# Computational notebook: a nanobody against an NFACT RNA-binding domain-containing protein from Chlorovirus

The nanobody covered a compact patch of the target made mostly of loops, where charged side chains lay beside a greasy, aromatic stretch. The target was the NFACT RNA-binding domain-containing protein from Chlorovirus, and the sequence used may be one domain of it. Every structure and every outcome below was computed, by predicting each complex and judging its interface; nothing was measured.

Target sequence: MNMKFFEHNGFSVVAGTNARENDVLTMSSRTGDLWFHASGVPGSHVIVKSAANVDTDTVKFAAGIAAKMSKAPAGAVSVDYTDVSNVEKRKFSKAGEVFLLEFQTVYCRK

Starting nanobody: QVQLQESGGGLVQAGDSLRLSCAASGRISDLFLMGWFRQAPGKEREFVAGINVDIGRAHYADFVKGRFTISRDNVKNTVYLQMNSLKPEDTAVYYCAARDGPRGRLSVDGFDYWGQGTQVTVSS

Here is the predicted structure of the unmutated complex.
């Protein structure tokens, strides 16, 4: 595993570096962890661990990681985020492919 | 195209149980989520419960958790809503809904296919 680890404002942030790491990271996370991914492009899944009282700066930080670690071109990037409990797979989902029950979107620059 | 057909509605007394069914037909292989909404007179249609059709994970609105249970029969492509301890406040038209898209919300706008509805009336 070659996941990337960060800390921000007391929160642990973890990013997958490929589709398999994204699956392992996302599927091993639990309710209360916050999940991030750049909208509509391939990219890292980014998890803020134990995010119940997460601040806006930490959300922007994690979204920035998701934008930077995505295939989005430089410039404006939309990043989806949600509690990991809203992230599910289907029977024939490819590695890294997920379905969102609910999400919010934040705007980032790459 | 997906067709949804509800059944099982009716008139019951407070405290009774009722089981709703929703059969899905058509191009159902791409469905991700099936579930139930309800609409009381003069109110907006609201999410009640949903189920991931592949893995069977259920999701509930806060107000019905504990009294209602959603389940799925994978062979029949049918979703059930078991409603226990019914209250007059549960009186509504109940709609089956389904979604095949990978991104959405648990609101009316997040579902692609709708049944015609079945009336549930709970008298005091």
């Amino acid at each position: 595993m070659n996941m990337k680890f960060f800390e921000h404002n007391g929160f642990s942030v973890v990013a997958g570096t490929n589709a398999r790491e994204n699956d392992v990271l996302t599927m091993s996370s639990r309710t209360g962890d916050l999940w991030f991914h750049a909208s509509g492009v391939p990219g890292s899944h980014v998890i803020v661990k134990s995010a119940a009282n997460v601040d806006t700066d930490t959300v922007k930080f994690a979204a920035g990681i998701a934008a930077k670690m995505s295939k989005a071109p430089a410039g404006a990037v939309s990043v989806d985020y949600t509690d990991v409990s809203n992230v599910e797979k289907r029977k024939f989902s490819k590695a890294g492919e997920v379905f969102l029950l609910e999400f919010q979107t934040v705007y980032c620059r790459k | 195209q997906v067709q949804l057909q509800e059944s099982g509605g009716g008139l019951v007394q407070a405290g009774d149980s009722l089981r709703l069914s929703c059969a899905a037909s058509g191009r159902i292989s791409d469905l991700f989520l099936m579930g139930w909404f309800r609409q009381a007179p003069g109110k907006e249609r609201e999410f009640v419960a949903g189920i991931n059709v592949d893995i069977g994970r259920a999701h509930y609105a806060d107000f019905v958790k504990g009294r209602f249970t959603i389940s799925r029969d994978n062979v029949k492509n049918t979703v059930y809503l078991q409603m226990n301890s019914l209250k007059p406040e549960d009186t509504a038209v109940y709609y089956c809904a389904a979604r095949d898209g990978p991104r959405g919300r648990l609101s009316v706008d997040g579902f692609d296919y709708w049944g015609q509805g079945t009336q549930v009336t709970v008298s005091s």

Both chains are numbered sequentially from their first residue, not by an antibody scheme.

On the target, the patch ran through E88, K89, R90 and K91, then V98 to F103, with S39, D80 and S85 at its edge. In the starting pose, the binder's CDR1 gave backbone hydrogen bonds to the target's R90 from S29, D30 and L31, while F32 and L33 covered greasy surface. In CDR2, N52 and H59 hydrogen-bonded to E88, and D54 formed a salt bridge with R90. In CDR3, R103 paired with D80, P102 sat against F99, and L106 lay against E102.

## 1. D30->N + L31->I + R103->K

This mutant changed two CDR1 residues and one in CDR3. It was a better predicted binder than the start and became the running best. N30 and I31 kept the backbone hydrogen bonds to the target's R90 that D30 and L31 had made. K103 kept the salt bridge to D80 and the contact with F103, and added a hydrogen bond to S39 and contact with L100. The binder's G104 also gained a backbone pairing with L100. Lysine keeps arginine's positive charge, which probably suits D80, but the three substitutions were not separated.

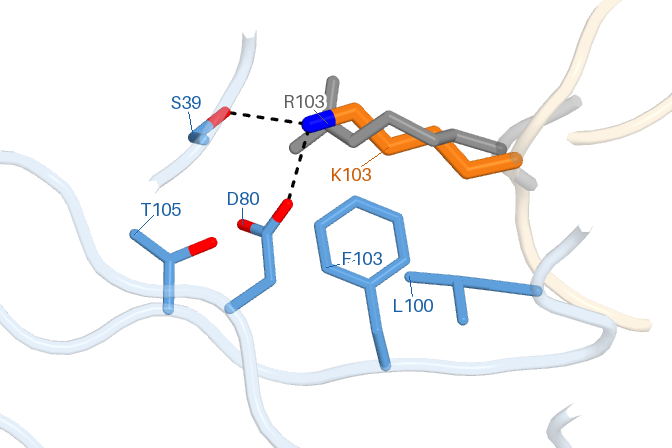
R103->K in the binder's CDR3, with the old side chain gray, the new one orange and target residues including S39, D80, L100 and F103 blue. The close-ups each come from a single predicted structure, whose polar contacts are dashed; the text goes by what most predictions agree on, which may be fewer bonds.

## 2. R57->Q + R99->Y + K103->Y

One CDR2 and two CDR3 positions changed here. The result was a large predicted loss, and the running best stood. Before the change, R57 formed a salt bridge with the target's E88 and reached the backbone of S85, R99 hydrogen-bonded to the backbone of L100 and L101, and K103 held D80. The mutant settled into no dependable pose. Three positive charges were removed at once, two of them paired with target acids, which may explain the loss without showing which mattered most.

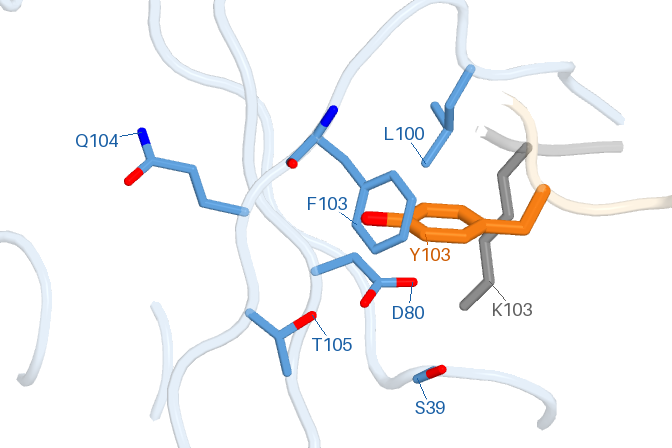
K103->Y laid onto the earlier design's pose, near the target's S39, D80, L100 and F103.

## 3. D54->W

A single CDR2 substitution was made. Predicted binding was greatly reduced, so the running best was kept. D54 had formed a salt bridge with the target's R90, hydrogen-bonded to the backbone of K91, and touched both side chains. With W54, the prediction gave no reliable placement. Tryptophan carries no negative charge to answer R90 and K91, the likeliest reason for the loss.

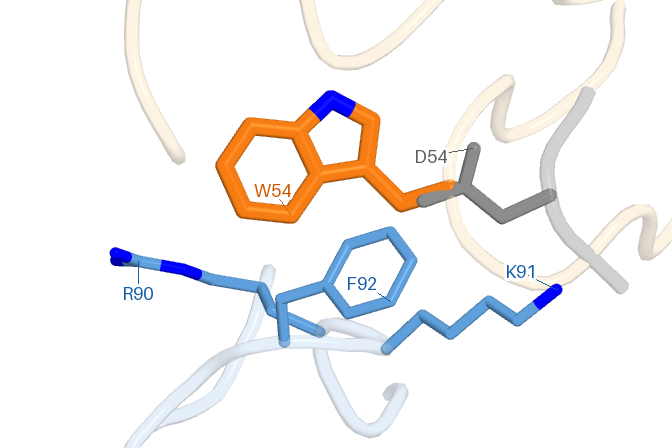
D54->W in CDR2, facing the target's R90, K91 and F92.

## 4. P102->H + K103->L

Two neighbors in CDR3 changed together. This was a far poorer predicted binder, and the running best was unchanged. P102 had rested on the target's F99 and paired with L100 through its backbone, while K103 bridged to D80 and hydrogen-bonded to S39. Neither arrangement could be read with any trust in the mutant. Leucine cannot replace lysine's charge beside D80, which may have contributed, though the share owed to H102 is unknown.

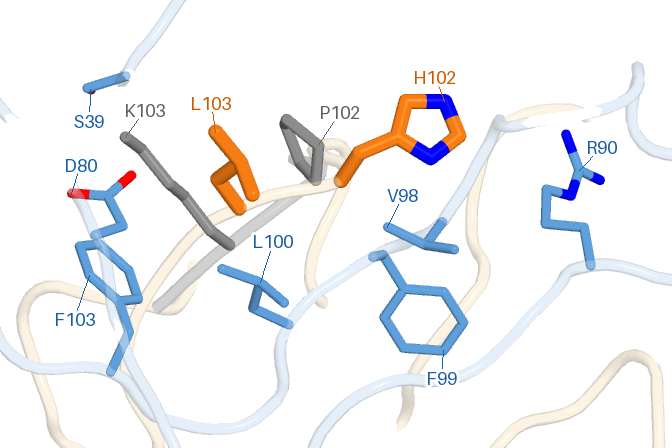
P102->H and K103->L in CDR3, with target residues including D80, F99, L100 and F103.

## 5. R105->V

This mutant carried one CDR3 substitution. It brought a large predicted loss and was not carried forward. R105's side chain had hydrogen-bonded to the backbone of the target's F103. No trustworthy interface was predicted with V105. Valine's side chain cannot form hydrogen bonds, so losing that link is a plausible cause, and here no second substitution confuses the reading.

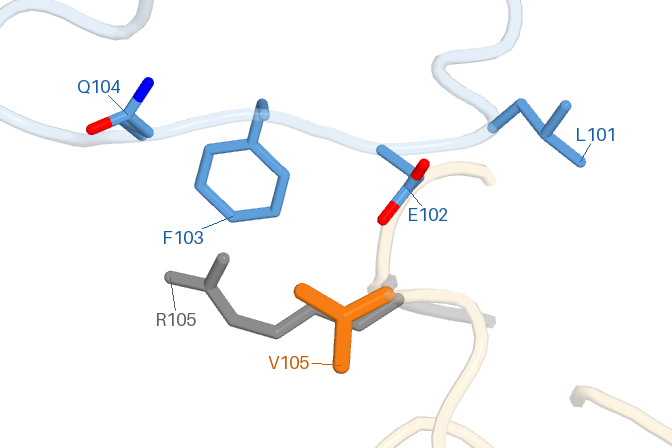
R105->V in CDR3, near the target's L101, E102, F103 and Q104.

## 6. S29->A + L33->Y + R57->K

Two CDR1 positions and one in CDR2 changed. Predicted binding was plainly reduced, and the running best remained in place. K57 kept the salt bridge to the target's E88 but lost R57's reach to the backbone of S85. Y33 touched F99 as well as L101, the one residue L33 had met. A29 no longer held R90 steadily, I31 lost its backbone hydrogen bond there, and D54 lost its bond to the backbone of K91. The weaker hold around R90 and K91 probably outweighed the added aromatic contact, though no single substitution can be blamed.

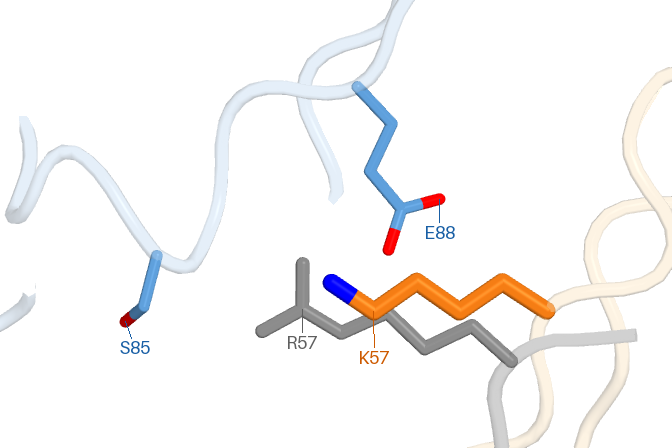
R57->K in CDR2, beside the target's S85 and E88.

## 7. F32->W

One aromatic residue in CDR1 replaced another. The predicted gain was clear, and W32 was carried into the running best. F32 had touched the target's R90 and F99; W32 kept both and extended onto L100 and L101. The binder's R57 lost its hydrogen bond to the backbone of S85, but its salt bridge to E88 remained. Tryptophan's larger aromatic surface probably suits this greasy stretch, and the substitution was tested alone.

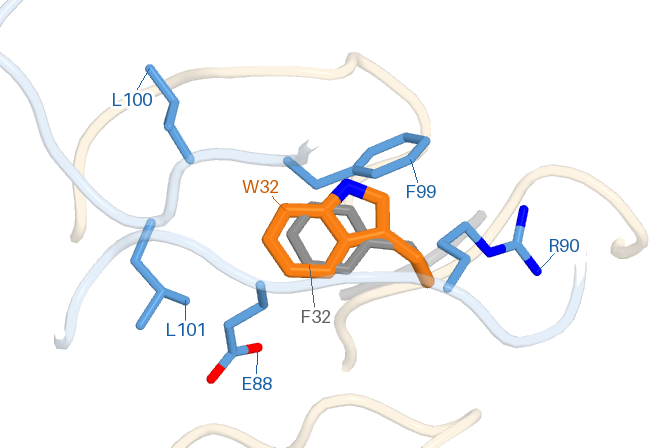
F32->W in CDR1, against the target's E88, R90, F99, L100 and L101.

## 8. N52->R + D54->P + G104->A

Two CDR2 residues and one CDR3 glycine changed. The mutant was a far poorer predicted binder, leaving the running best as it was. N52 had hydrogen-bonded to the target's E88 and to the backbone of K89, D54 had bridged to R90, and G104 had paired with L100 through its backbone. None of this was dependably placed afterward. Proline removed the acid that answered R90, a likely cost, but the three effects cannot be divided.

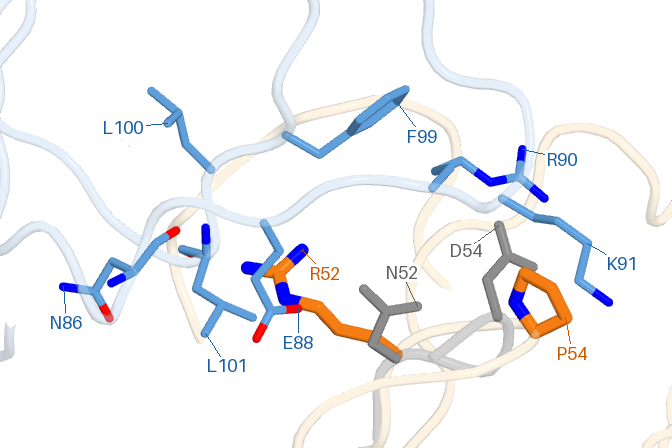
N52->R and D54->P laid onto the earlier design's pose, near target residues including E88, R90 and K91.

## 9. R57->I + R105->S + L106->M

The substitutions fell at one CDR2 and two CDR3 positions. A large predicted loss followed, and the running best did not change. R57 had held the target's E88 by a salt bridge, R105 had bonded to the backbone of F103, and L106 had lain against E102. The mutant gave no reliable pose. Isoleucine's lack of charge opposite E88 may have hurt, but three substitutions were in play.

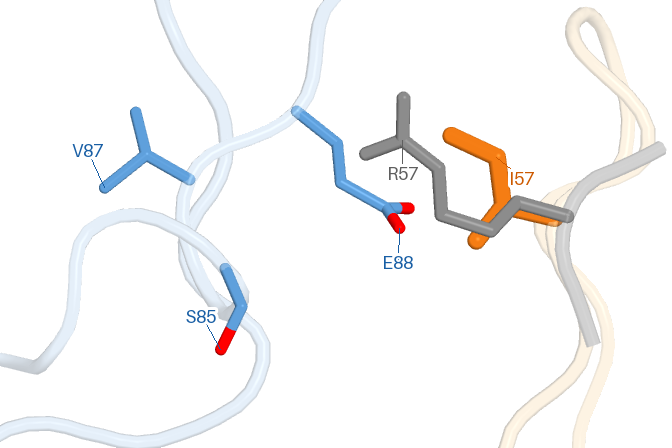
R57->I laid onto the earlier design's pose, near the target's S85, V87 and E88.

## 10. N52->A + L106->V

This pair joined CDR2 and CDR3. Predicted binding was greatly reduced, and the running best was retained. N52 had hydrogen-bonded to the target's E88 and to the backbone of K89; L106 had touched E102. Neither contact could be placed with confidence in the mutant. Alanine's side chain cannot form N52's hydrogen bonds, a likely part of the loss, while the effect of the smaller V106 stays unresolved.

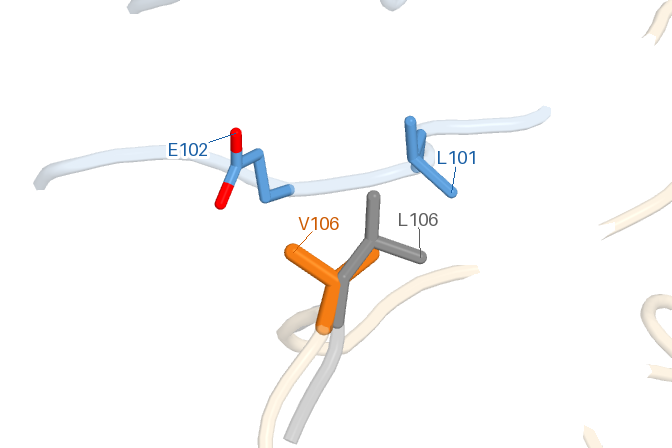
L106->V in CDR3, beside the target's L101 and E102.

## 11. P102->F + G104->Y

Two CDR3 residues were exchanged for large aromatics. The outcome was a large predicted loss, so neither was carried forward. P102 had rested on the target's F99, and both P102 and G104 had paired with the backbone of L100. The predicted complex became unreliable. The added bulk may have disturbed this close backbone pairing, but the contacts do not show which residue was responsible.

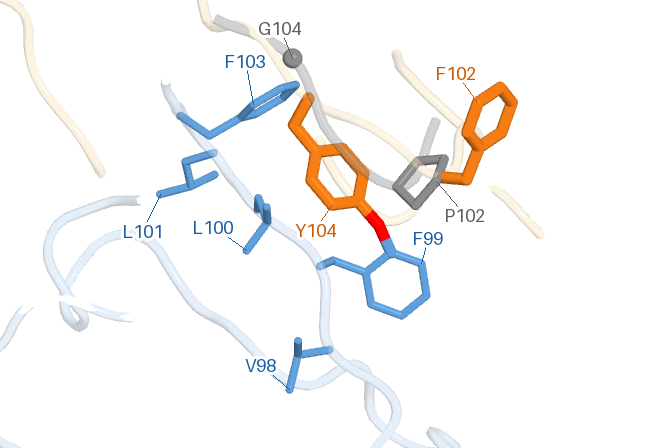
P102->F and G104->Y in CDR3, near the target's V98, F99, L100, L101 and F103.

## 12. R57->H + L106->M

One CDR2 and one CDR3 residue changed. This was a better predicted binder, and both substitutions entered the running best. H57 exchanged R57's salt bridge with the target's E88 for a hydrogen bond and side-chain contact. M106 moved from E102's side chain to L101 and gained a backbone hydrogen bond to E102. Elsewhere, W32 now touched E88 and R99 touched L101. The extra contact with L101 suits methionine's greasy side chain and may have helped, though the pair was never split.

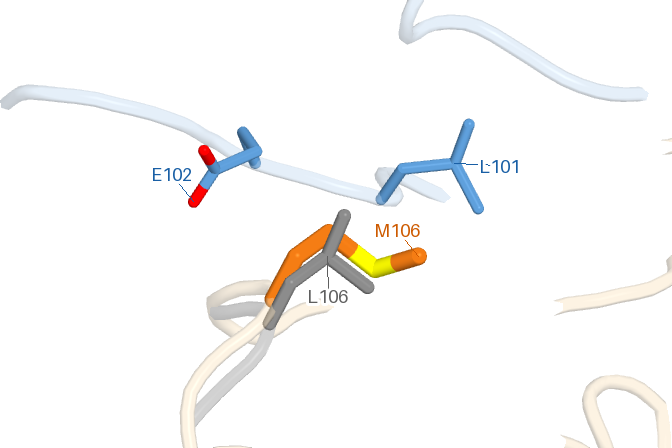
L106->M in CDR3, beside the target's L101 and E102.

## 13. N30->Y + N52->A + K103->R

Each CDR received one substitution. The mutant showed a large predicted loss, and the running best stood. N30 had given a backbone hydrogen bond to the target's R90, N52 had held E88 and the backbone of K89, and K103 had engaged D80 and S39. All three placements became uncertain. R103 kept the positive charge, so charge loss at D80 cannot be the reason; losing N52's polar side chain is a likelier contributor, though unproven.

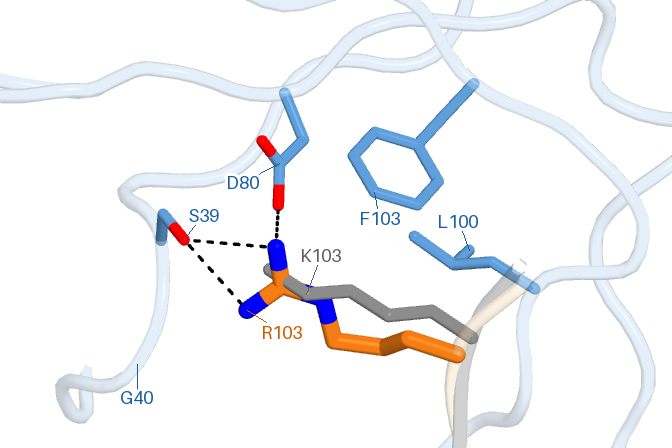
K103->R in CDR3, near the target's S39, G40, D80, L100 and F103.

## 14. N30->H + W32->I

Two nearby CDR1 positions changed. Predicted binding fell by a large margin, and the running best was kept. I32 still touched the target's R90 and F99 but lost W32's contacts with E88, L100 and L101. H30 scarcely met R90, I31 lost its backbone hydrogen bond there, and P102 came away from F99. New contacts from L33 and R99 to F99 did not make up for this. Isoleucine offers less surface than tryptophan and no aromatic ring, a probable factor alongside the changes at R90.

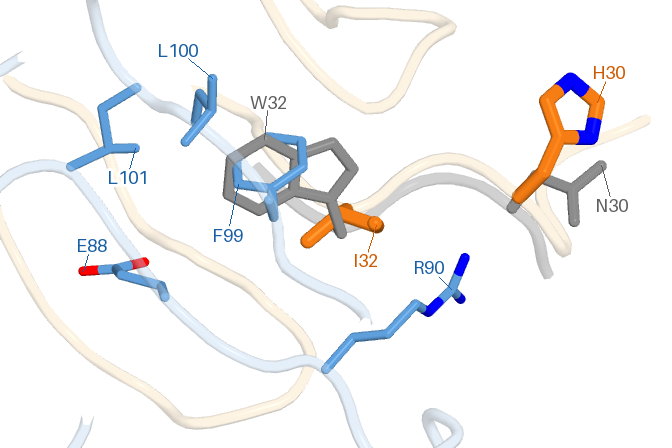
N30->H and W32->I in CDR1, near the target's E88, R90, F99, L100 and L101.

## 15. W32->F + K103->V

One CDR1 and one CDR3 residue changed. This was a far poorer predicted binder, and the running best was unaltered. W32 had spanned the target's E88, R90, F99, L100 and L101, while K103 had bridged to D80. The mutant had no dependable pose. Phenylalanine had supported an earlier running best at this position, so the uncharged V103 opposite D80 may carry much of the damage, although the two were not tested apart.

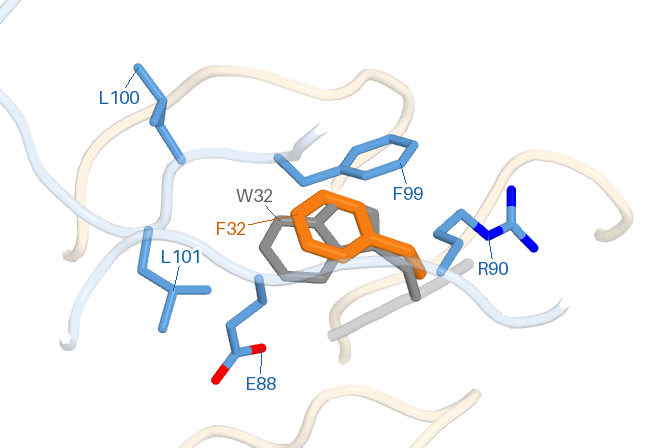
W32->F in CDR1, near the target's E88, R90, F99, L100 and L101.

## 16. W32->N

The same CDR1 position was changed alone. The predicted loss was large, and W32 stayed in the running best. N32 kept contact with the target's R90 and F99 but lost E88, L100 and L101. R99 also lost its touch on L101, and P102 lost F99, while N52 gained contact with F99. A small polar side chain is a poor match for this greasy surface, which probably explains the result.

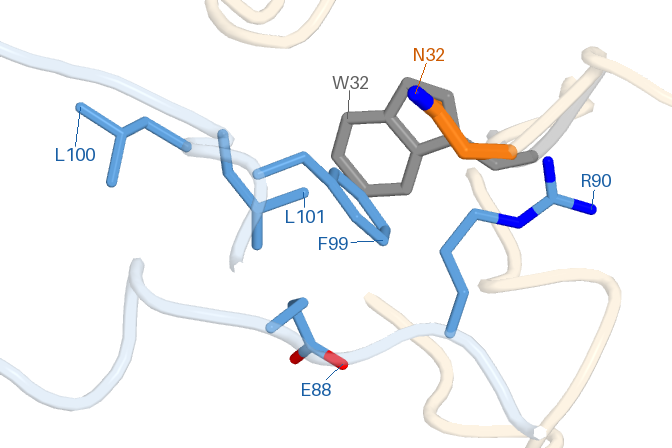
W32->N in CDR1, near the target's E88, R90, F99, L100 and L101.

## 17. R99->W + G101->W

Two CDR3 positions each received tryptophan. Predicted binding was greatly reduced, and the running best was not replaced. R99 had hydrogen-bonded to the backbone of the target's L100 and L101 and touched L101; G101 had made only a marginal contact with F99. Neither tryptophan was reliably placed. Added bulk and the loss of R99's charged, polar side chain may both have mattered, but the pair cannot be separated.

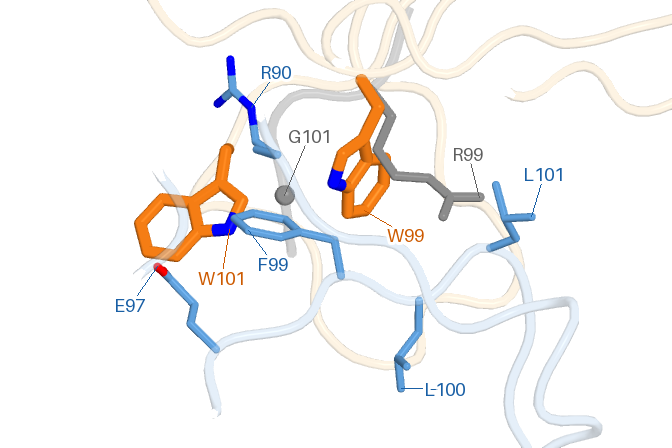
R99->W and G101->W laid onto the earlier design's pose, near the target's R90, E97, F99, L100 and L101.

## The overall best

The mutant from trial 12 finished as the overall best, a far better predicted binder than the start. It carried D30->N, L31->I, F32->W, R57->H, R103->K and L106->M.

Final nanobody: QVQLQESGGGLVQAGDSLRLSCAASGRISNIWLMGWFRQAPGKEREFVAGINVDIGHAHYADFVKGRFTISRDNVKNTVYLQMNSLKPEDTAVYYCAARDGPKGRMSVDGFDYWGQGTQVTVSS

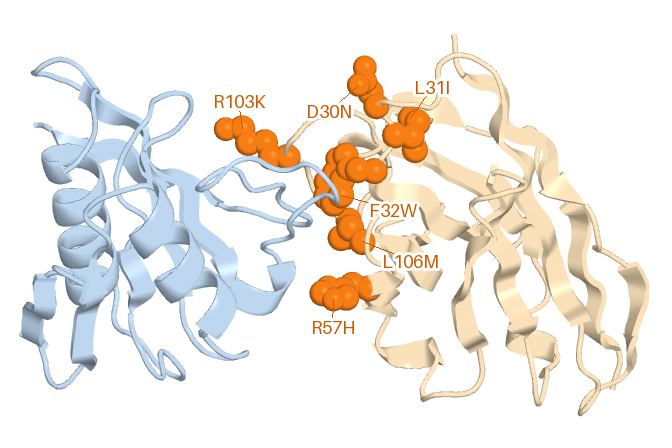
The whole final complex, with the target pale blue, the binder pale orange and the side chains that differ from the start shown as orange spheres.

## What this target wants from a binder

The predictions favored a broad aromatic at binder position 32, over the target's R90 and F99 to L101. Tryptophan beat phenylalanine in a clean comparison, and asparagine alone failed badly. Nearby, residues 29 to 31 served mainly through backbone hydrogen bonds to R90; aspartate and asparagine at 30 both kept that bond.

In CDR2, an acid at 54 answered the target's R90, and its replacement by tryptophan alone was costly. Asparagine at 52 suited E88 and K89, though its substitutions always came with others. Position 57 wanted a partner for E88: arginine and histidine both served, while glutamine and isoleucine appeared only in losing groups.

In CDR3, a positive charge at 103 suited D80. Lysine was part of a gain, and the start already used arginine; the uncharged replacements all fell in losing combinations. Arginine at 105 deserves caution: valine alone caused a large loss, yet the final pose shows no contact from R105. P102 and G104 supported backbone pairing with L100, and R99 bonded to the backbone of L100 and L101. Changes at these three positions always lost, but never singly. At 106, methionine appeared in both a gain and a loss, so its value probably depends on its companions.

The predictions therefore favor keeping the charge pairs, covering the greasy stretch with a large aromatic, and avoiding bulky substitutions in the tight CDR3 turn. Whether any of these designs truly binds remains unknown.